This nanobody covers a patch made mostly of β-strands, with some adjoining loops, on a bacterial DUF3224 domain-containing protein. Small polar side chains mingle there with hydrophobic ones.

The target sequence: MATGKQVGEFSLKATSITLTPGPGGSVLVQGNFEGTSAAFGAILRTATFVSVGAKSGTFSVCAAAYLENGDTLTGNGQGTFESIGRHKWRLQELIDISDGRTFAVEGEIDLAARSWTGKIFERN

The starting nanobody: QVQLVESGGGVVQPGRSLRLSCAASGSINSLAVIGWYRQAPGKQRELVASILTVLRKTNYADSVKGRFTISRDNSKNTMYLQMNSLKPEDTAVYYCYAMKYSSGYGIPAPRIDYWGQGTQVTVSS

Computed backbone of the complex, before any changes:
């Protein structure tokens, strides 16, 4: 899905997970994640994950980046996830940033590590 | 609020085709998921087909792959399920489904689900 040059990356850990019953015996999953990016400083993400089918789904994310120069950026995005086995998921995302830019993000969640890592690409 | 109304169900013989339609009262461009579920007598409701709209990924239940096709027409706010080579096992009530993330202030993106009333499809001689 990436369409431009890489402008950053991030490495996050889950700080909390909330599970809520959903329709048809499904479970709504919301996670809070925090970590860092060399390009974007400290990063916070809250995401809602919704499974659709056996191995895939969609998610929504609200993000903030606190840059070393003191600037703050916020973002709202949506994307898809798919299982790549062993409780790992590949994620693809489009996110709109408070400064008017839109990025594509390619990532992976690893449940055992409670990690969300990602690469951030330009999107024009 | 999105309202979903299905049409196109009926009784058909095995091997025939039907096309289901689902008209939405609001724009389907804002929905994160659109799709079709079905429920046969005595069974739980199951996913038949879906579109994950952000990246246009389609999903199909294994039992319908190659026979059913989901599509949408954004200009008419309508989604479709083309059902070919129908089998008695496809007999069920088919429900149009949509989901969106709320853009409400405070809680990031709580989900909102919408269901149609269902349309009966019966495949029998």
């Amino acid at each position: 899905m990436a369409t431009g040059k890489q402008v950053g990356e991030f490495s996050l850990k889950a700080t909390s997970i909330t599970l809520t019953p959903g329709p048809g015996g499904s479970v709504l999953v919301q996670g809070n994640f925090e970590g860092t990016s060399a390009a974007f400083g400290a990063i916070l993400r809250t995401a809602t994950f919704v499974s659709v089918g056996a191995k895939s789904g969609t998610f929504s994310v609200c993000a903030a980046a606190y840059l070393e120069n003191g600037d703050t950026l916020t973002g709202n995005g949506q994307g898809t996830f798919e299982s790549i086995g062993r409780h790992k998921w590949r994620l693809q995302e489009l996110i709109d940033i408070s400064d008017g830019r839109t990025f594509a993000v390619e990532g992976e969640i690893d449940l055992a590590a409670r990690s969300w890592t990602g690469k951030i690409f330009e999107r024009n | 609020q999105v309202q979903l109304v299905e049409s196109g169900g009926g009784v058909v013989q095995p091997g025939r085709s039907l096309r289901l339609s689902c008209a939405a009262s609001g724009s389907i461009n804002s929905l994160a998921v659109i799709g079709w579920y079905r429920q046969a007598p005595g069974k739980q409701r199951e996913l038949v087909a879906s579109i994950l709209t952000v990246l246009r990924k389609t999903n199909y239940a294994d039992s319908v792959k190659g026979r059913f096709t989901i599509s949408r027409d954004n200009s008419k706010n309508t989604m479709y399920l083309q059902m070919n080579s129908l089998k008695p096992e496809d007999t069920a009530v088919y429900y149009c489904y949509a989901m969106k993330y709320s853009s409400g202030y405070g809680i990031p993106a709580p989900r909102i689900d919408y269901w149609g009333q269902g349309t009966q499809v019966t495949v029998s001689s």

All structures and outcomes here come from computational prediction, so real binding could differ. Residues are numbered sequentially along each chain, not by an antibody scheme. Each design is compared with the best so far, called the reference, which begins as the starting nanobody.

How does Y101Q + A109L affect predicted binding? In CDR3, Y101 lies against target T48, V50, T58, F59, S60 and Q78, with hydrogen bonds to the backbone of T58 and F59. Binder A109 grazes target T48. Predicted binding decreases, and no reliable pose emerges. Losing the broad aromatic ring is a plausible cause, though the bulkier leucine may contribute.

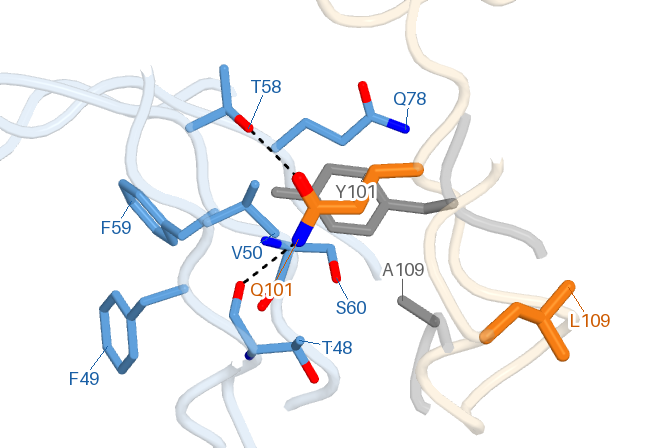
Y101Q + A109L near target T48, V50, T58, F59, S60 and Q78, with old side chains gray, new ones orange and target residues blue. Here and below, any dashes link polar atoms that lie close in one sampled model; a bond that most other predictions lack is treated as absent in the text.

Should S50A + Y101W + I107G count as a predicted gain? Binder S50 brushes target V52, Y101 covers the patch just described, and I107 grazes target Q30. Yes, a large one, and this becomes the reference. W101 covers the same residues without tyrosine's hydrogen bonds, while A50 stays in light contact. The G107 backbone hydrogen-bonds to target Q30, and binder N59 to the backbone of target V52. The larger ring may cover the strands better, but the three replacements share the credit.

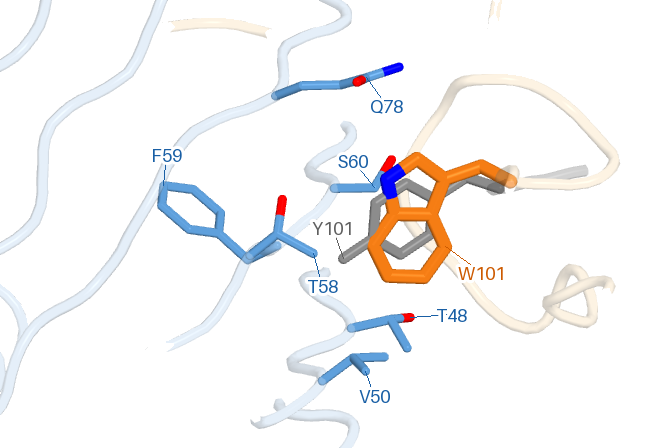
Y101W beside target T48, V50, T58, F59, S60 and Q78.

Is W101Y + Y105F + G107P good or bad for predicted binding? W101 spans the strands, G107 bonds to target Q30, and Y105 has no lasting contact. Bad. Tyrosine recovers its backbone hydrogen bonds, but neither P107 nor F105 holds on to the target. The smaller ring or a stiffened loop could be responsible.

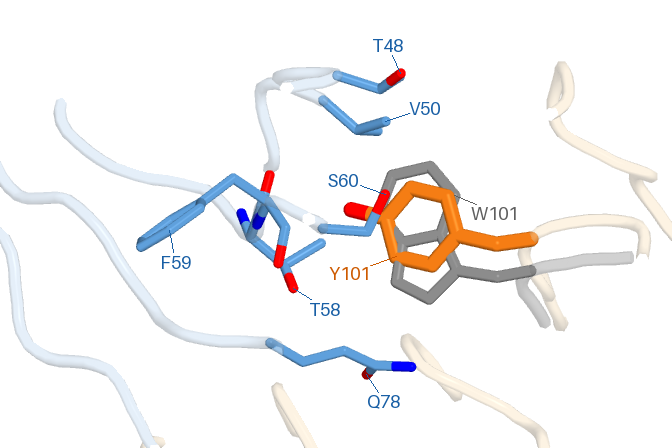
W101Y beside target T48, V50, T58, F59, S60 and Q78.

True or false: would L52Y + W101H + G106S beat the reference? Binder L52, in CDR2, touches target V52, G57 and T80; W101 spans the strands, and G106 makes no stable contact. False: they are predicted to roughly tie, so the reference stays. H101 gives up target T48 and V50 but hydrogen-bonds to T58. Y52 adds hydrogen bonds to target S56 and the G57 backbone, binder P110 reaches target L28 and T48, and S106 stays free. Gains and losses may cancel.

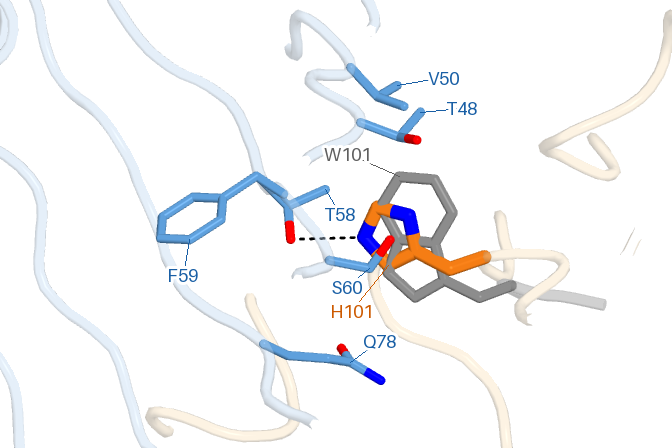
W101H beside target T48, V50, T58, F59, S60 and Q78.

Would A50M + K57H compromise the nanobody's hold? Binder A50 brushes target V52, while K57 rests on target T80 and forms a salt bridge with E82. Yes, the predicted loss is large. M50 presses against target V52, and H57 hydrogen-bonds to target T80 and Q92, but the salt bridge is gone. Mostly uncharged histidine probably substitutes poorly for lysine, and methionine may crowd its site.

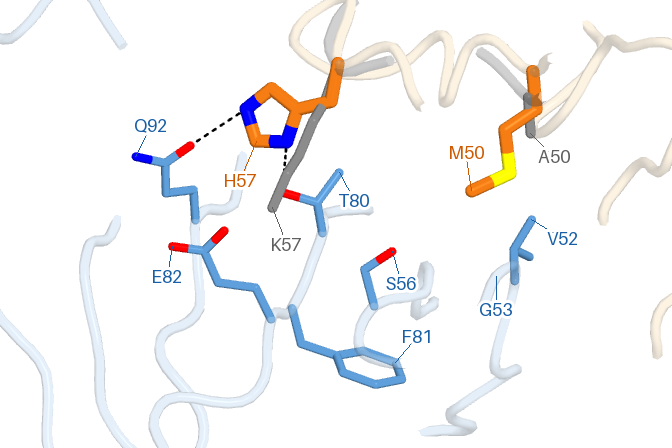
A50M + K57H near target V52, T80, E82 and Q92.

Does R111D + D113N retain, exceed or fall short of the reference's binding? R111 leans on target V50, and D113 grazes target P23. It is predicted to fall short. N113 settles against that proline, but D111 loses contact and the pose shifts, drawing W101 off target T48 and V50. Short, charged aspartate seems ill suited to this hydrophobic area.

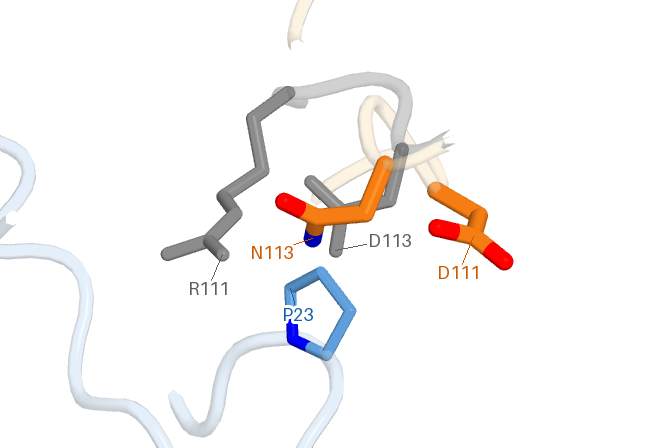
R111D + D113N near target P23, with the old binder laid onto the new pose.

What does L55N + G106W + R111F do to binding? L55 nestles among target M1, T80, Q92 and L94, R111 meets target V50, and G106 has no steady partner. Predicted binding decreases, and the nanobody shifts. N55 hydrogen-bonds to target T80 and Q92 but leaves M1 and L94. F111 finds target G22, P23 and L28, while W106 finds nothing stable. The new polar contacts may not repay leucine's lost hydrophobic ones.

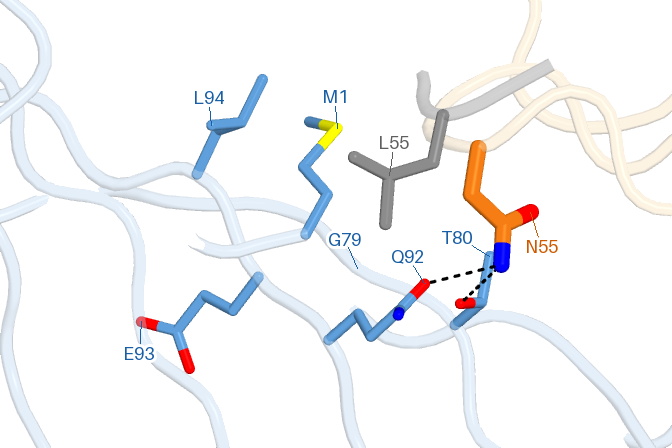
L55N among target M1, T80, Q92 and L94.

Is L52I + Y105D a gain-of-binding design? Binder L52 touches target V52, G57 and T80, whereas Y105 has no regular contact. Yes, it is predicted to gain, and it becomes the reference. I52 keeps those neighbours and adds target T58, and R111 reaches target L28. Isoleucine's branching may fit better, although D105, still without a partner, could help indirectly.

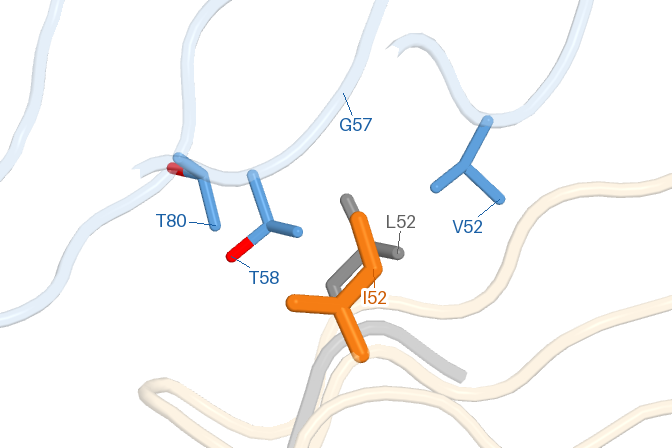
L52I against target V52, G57, T58 and T80.

Good or bad for binding: P108G + R111M? P108 skims target Q30, and R111 lies against target L28 and V50. Good, by prediction, and this is the new reference. G108 lets go of the target, while M111 rests on target P23 and L28. A flexible, uncharged chain plausibly suits those nonpolar neighbours, and glycine may help the loop settle.

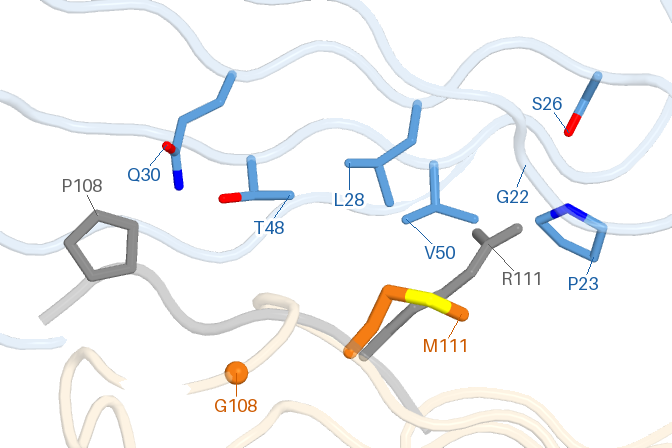
P108G + R111M near target P23, L28, Q30 and V50.

Is it true that I52Y + N59L would outperform the reference? Binder I52 contacts target V52, G57, T58 and T80, and N59 hydrogen-bonds to target S56 and the V52 backbone. No, it is predicted to do far worse. The pose shifts, Y52 moves onto target T58, G79 and T80, and L59 touches target V52 without either bond. Since Y52 appeared in the earlier tie, suspicion falls more on losing asparagine.

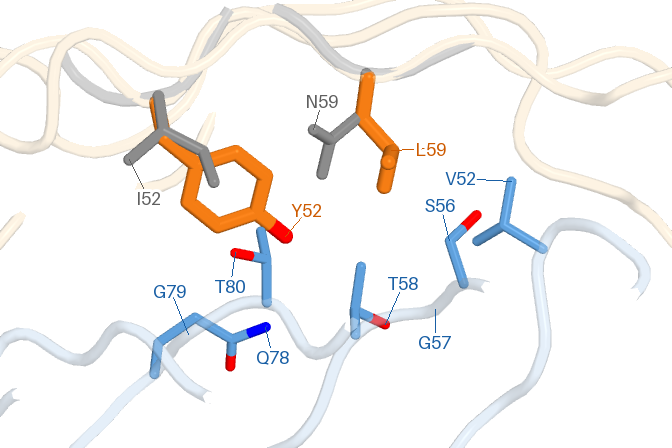
I52Y + N59L near target V52, S56, T58 and T80, with the old binder laid onto the new pose.

Is I52L + W101Y + P110E likely to loosen the grip? I52 holds its CDR2 site, W101 covers the strands and now hydrogen-bonds to target Q78, and P110 sits on target L28 and T48. Yes, a weaker hold is expected. L52 drops target T58, Y101 trades the Q78 bond for backbone bonds, and E110 loses contact. Reduced nonpolar coverage may be the common thread.

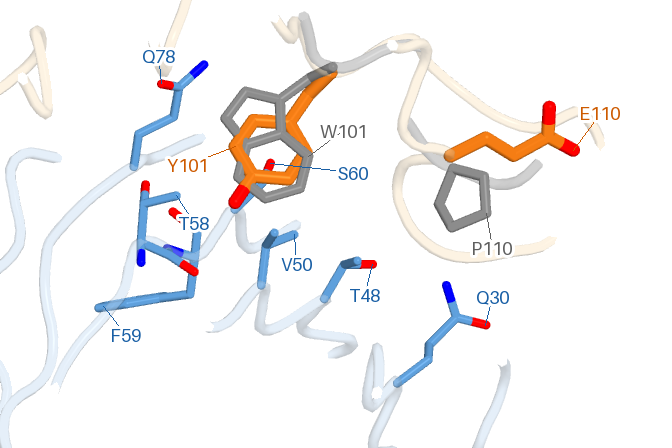
W101Y + P110E near target T48, V50, T58 and Q78.

Does L55P + P110N match, surpass or trail the reference? L55 touches target M1, Q92 and L94, and P110 touches target L28 and T48. It trails in predicted binding. P55 reaches only target G79, and N110 has no steady partner. Both ends of the interface lose hydrophobic contact, which probably explains the decline.

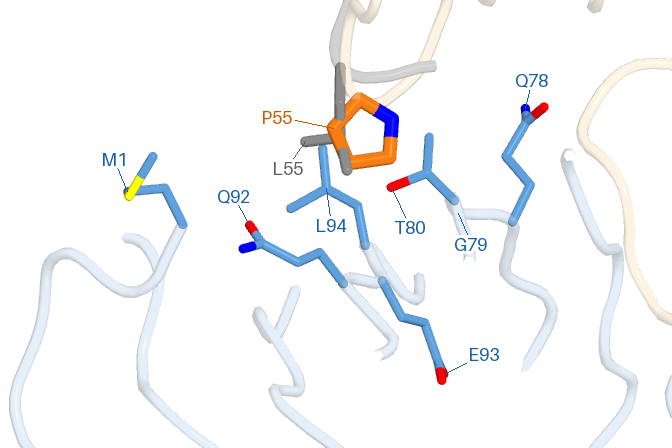
L55P near target M1, G79, Q92 and L94.

What is the impact of L55V + K57E + N59V? L55 reaches target M1, Q92 and L94, K57 pairs with target E82, and N59 bonds to target V52 and S56. Predicted binding decreases. V55 touches target M1 and T80, E57 hydrogen-bonds to T80, and V59 merely leans on V52. The salt bridge and both asparagine bonds vanish, and glutamate may also repel target E82.

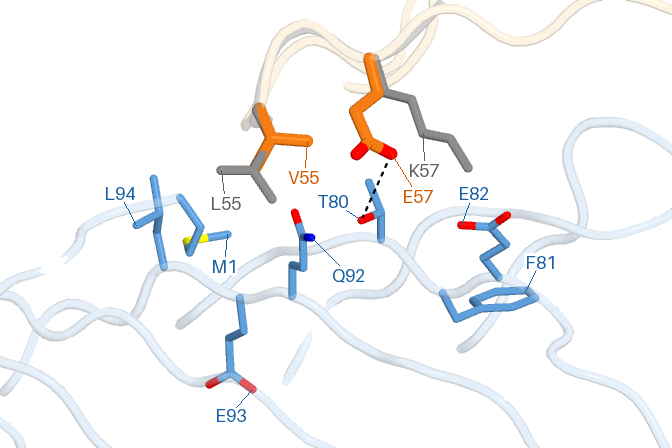
L55V + K57E near target M1, T80, E82, Q92 and L94.

Should A50V + L55I be considered a gain? A50 just brushes target V52, and L55 sits among target M1, Q92 and L94. No, it is predicted to lose binding. Binder V50 contacts target V52 more fully, while I55 exchanges target L94 for T80. The contacts give no clear explanation, though crowding or the lost reach could matter.

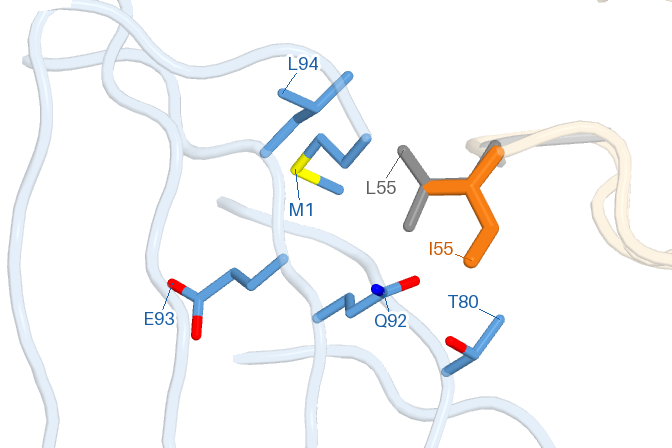
L55I among target M1, T80, Q92 and L94.

Does K57I + Y97G help or hurt? K57 contacts target T80 and E82, and Y97 lies against target P23. It hurts predicted binding badly, leaving no dependable pose. Isoleucine cannot form the salt bridge, and glycine removes a ring that may also support CDR3.

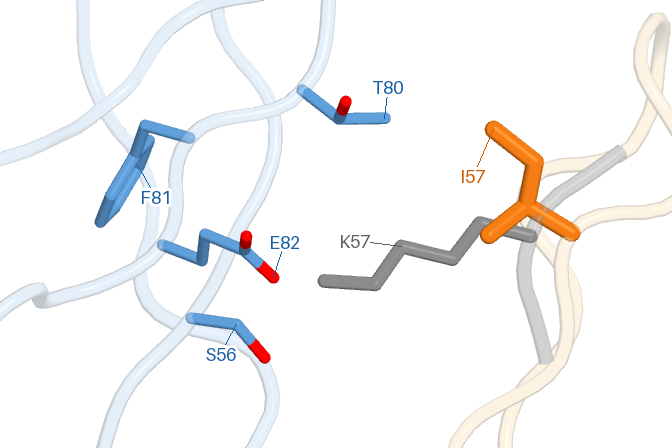
K57I near target T80 and E82, with the variant laid onto the earlier design's pose.

True or false: would A50G + N59K outdo the reference? A50 lightly meets target V52, and N59 bonds to target S56 and the V52 backbone. False: it is predicted to fall far behind, with its placement uncertain. Long, charged lysine probably cannot reproduce asparagine's close bonds, and glycine may destabilize the binder's strand.

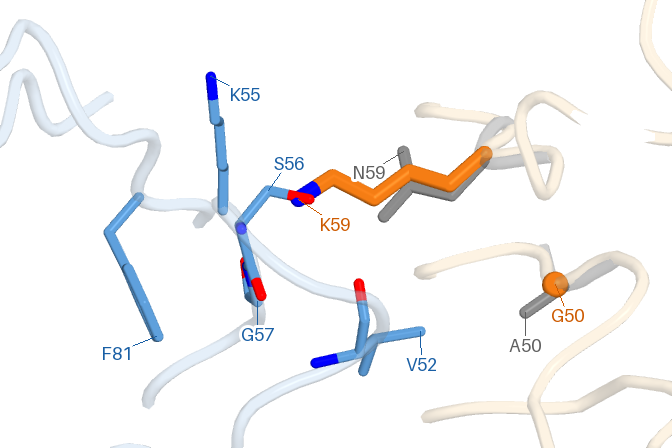
A50G + N59K near target V52, K55 and S56, with the variant laid onto the earlier design's pose.

Would I52M + L55E + P110G weaken the hold? I52 touches target V52, G57, T58 and T80; L55 meets target M1, Q92 and L94; P110 rests on target L28 and T48. Yes, a large loss is predicted. M52 keeps only target V52 and G57, E55 leaves L94, and G110 disengages. Binder K57, M99 and W101 also lose contacts, suggesting that the fit loosens throughout.

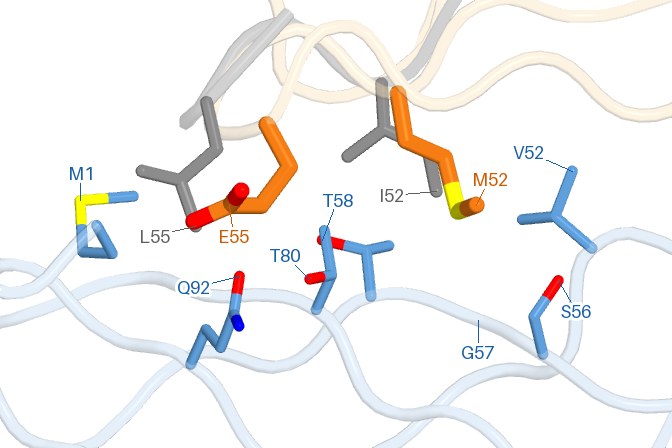
I52M + L55E near target M1, V52, G57, T58, T80 and Q92.

The best design overall carries S50A + L52I + Y101W + Y105D + I107G + P108G + R111M. It is predicted to bind far better than the start, with a confidently modelled interface.

Its sequence: QVQLVESGGGVVQPGRSLRLSCAASGSINSLAVIGWYRQAPGKQRELVAAIITVLRKTNYADSVKGRFTISRDNSKNTMYLQMNSLKPEDTAVYYCYAMKWSSGDGGGAPMIDYWGQGTQVTVSS

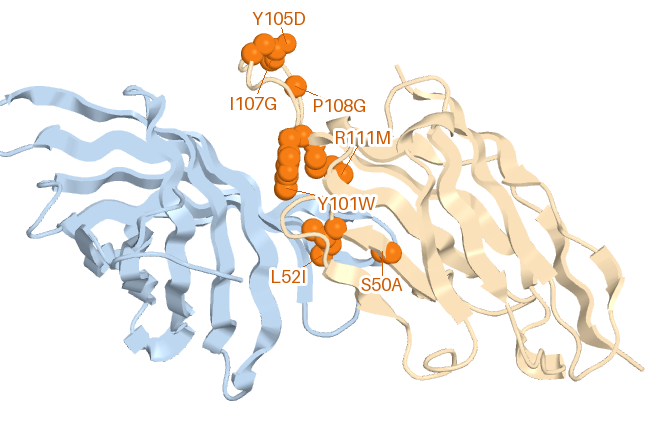
The final complex, with the target pale blue, the binder pale orange and side chains that differ from the start as orange spheres.

So what does this target want? The predictions favor a broad aromatic at binder position 101, preferably tryptophan, over the strands from target T48 and V50 to Q78. In CDR2 they favor isoleucine at 52 against target V52 and T58, and leucine at 55 reaching target M1 and L94. Lysine at 57 pairs with target E82, and asparagine at 59 bonds to target S56 and the V52 backbone. Binder Y97, P110 and M111 supply nonpolar contact around target P23 and L28.

Because replacements came in groups, individual preferences remain inferences. Still, the predictions argue against enlarging binder A50 or trimming it to glycine, placing acids at 55, 57, 110 or 111, and giving up the salt bridge or asparagine's hydrogen bonds.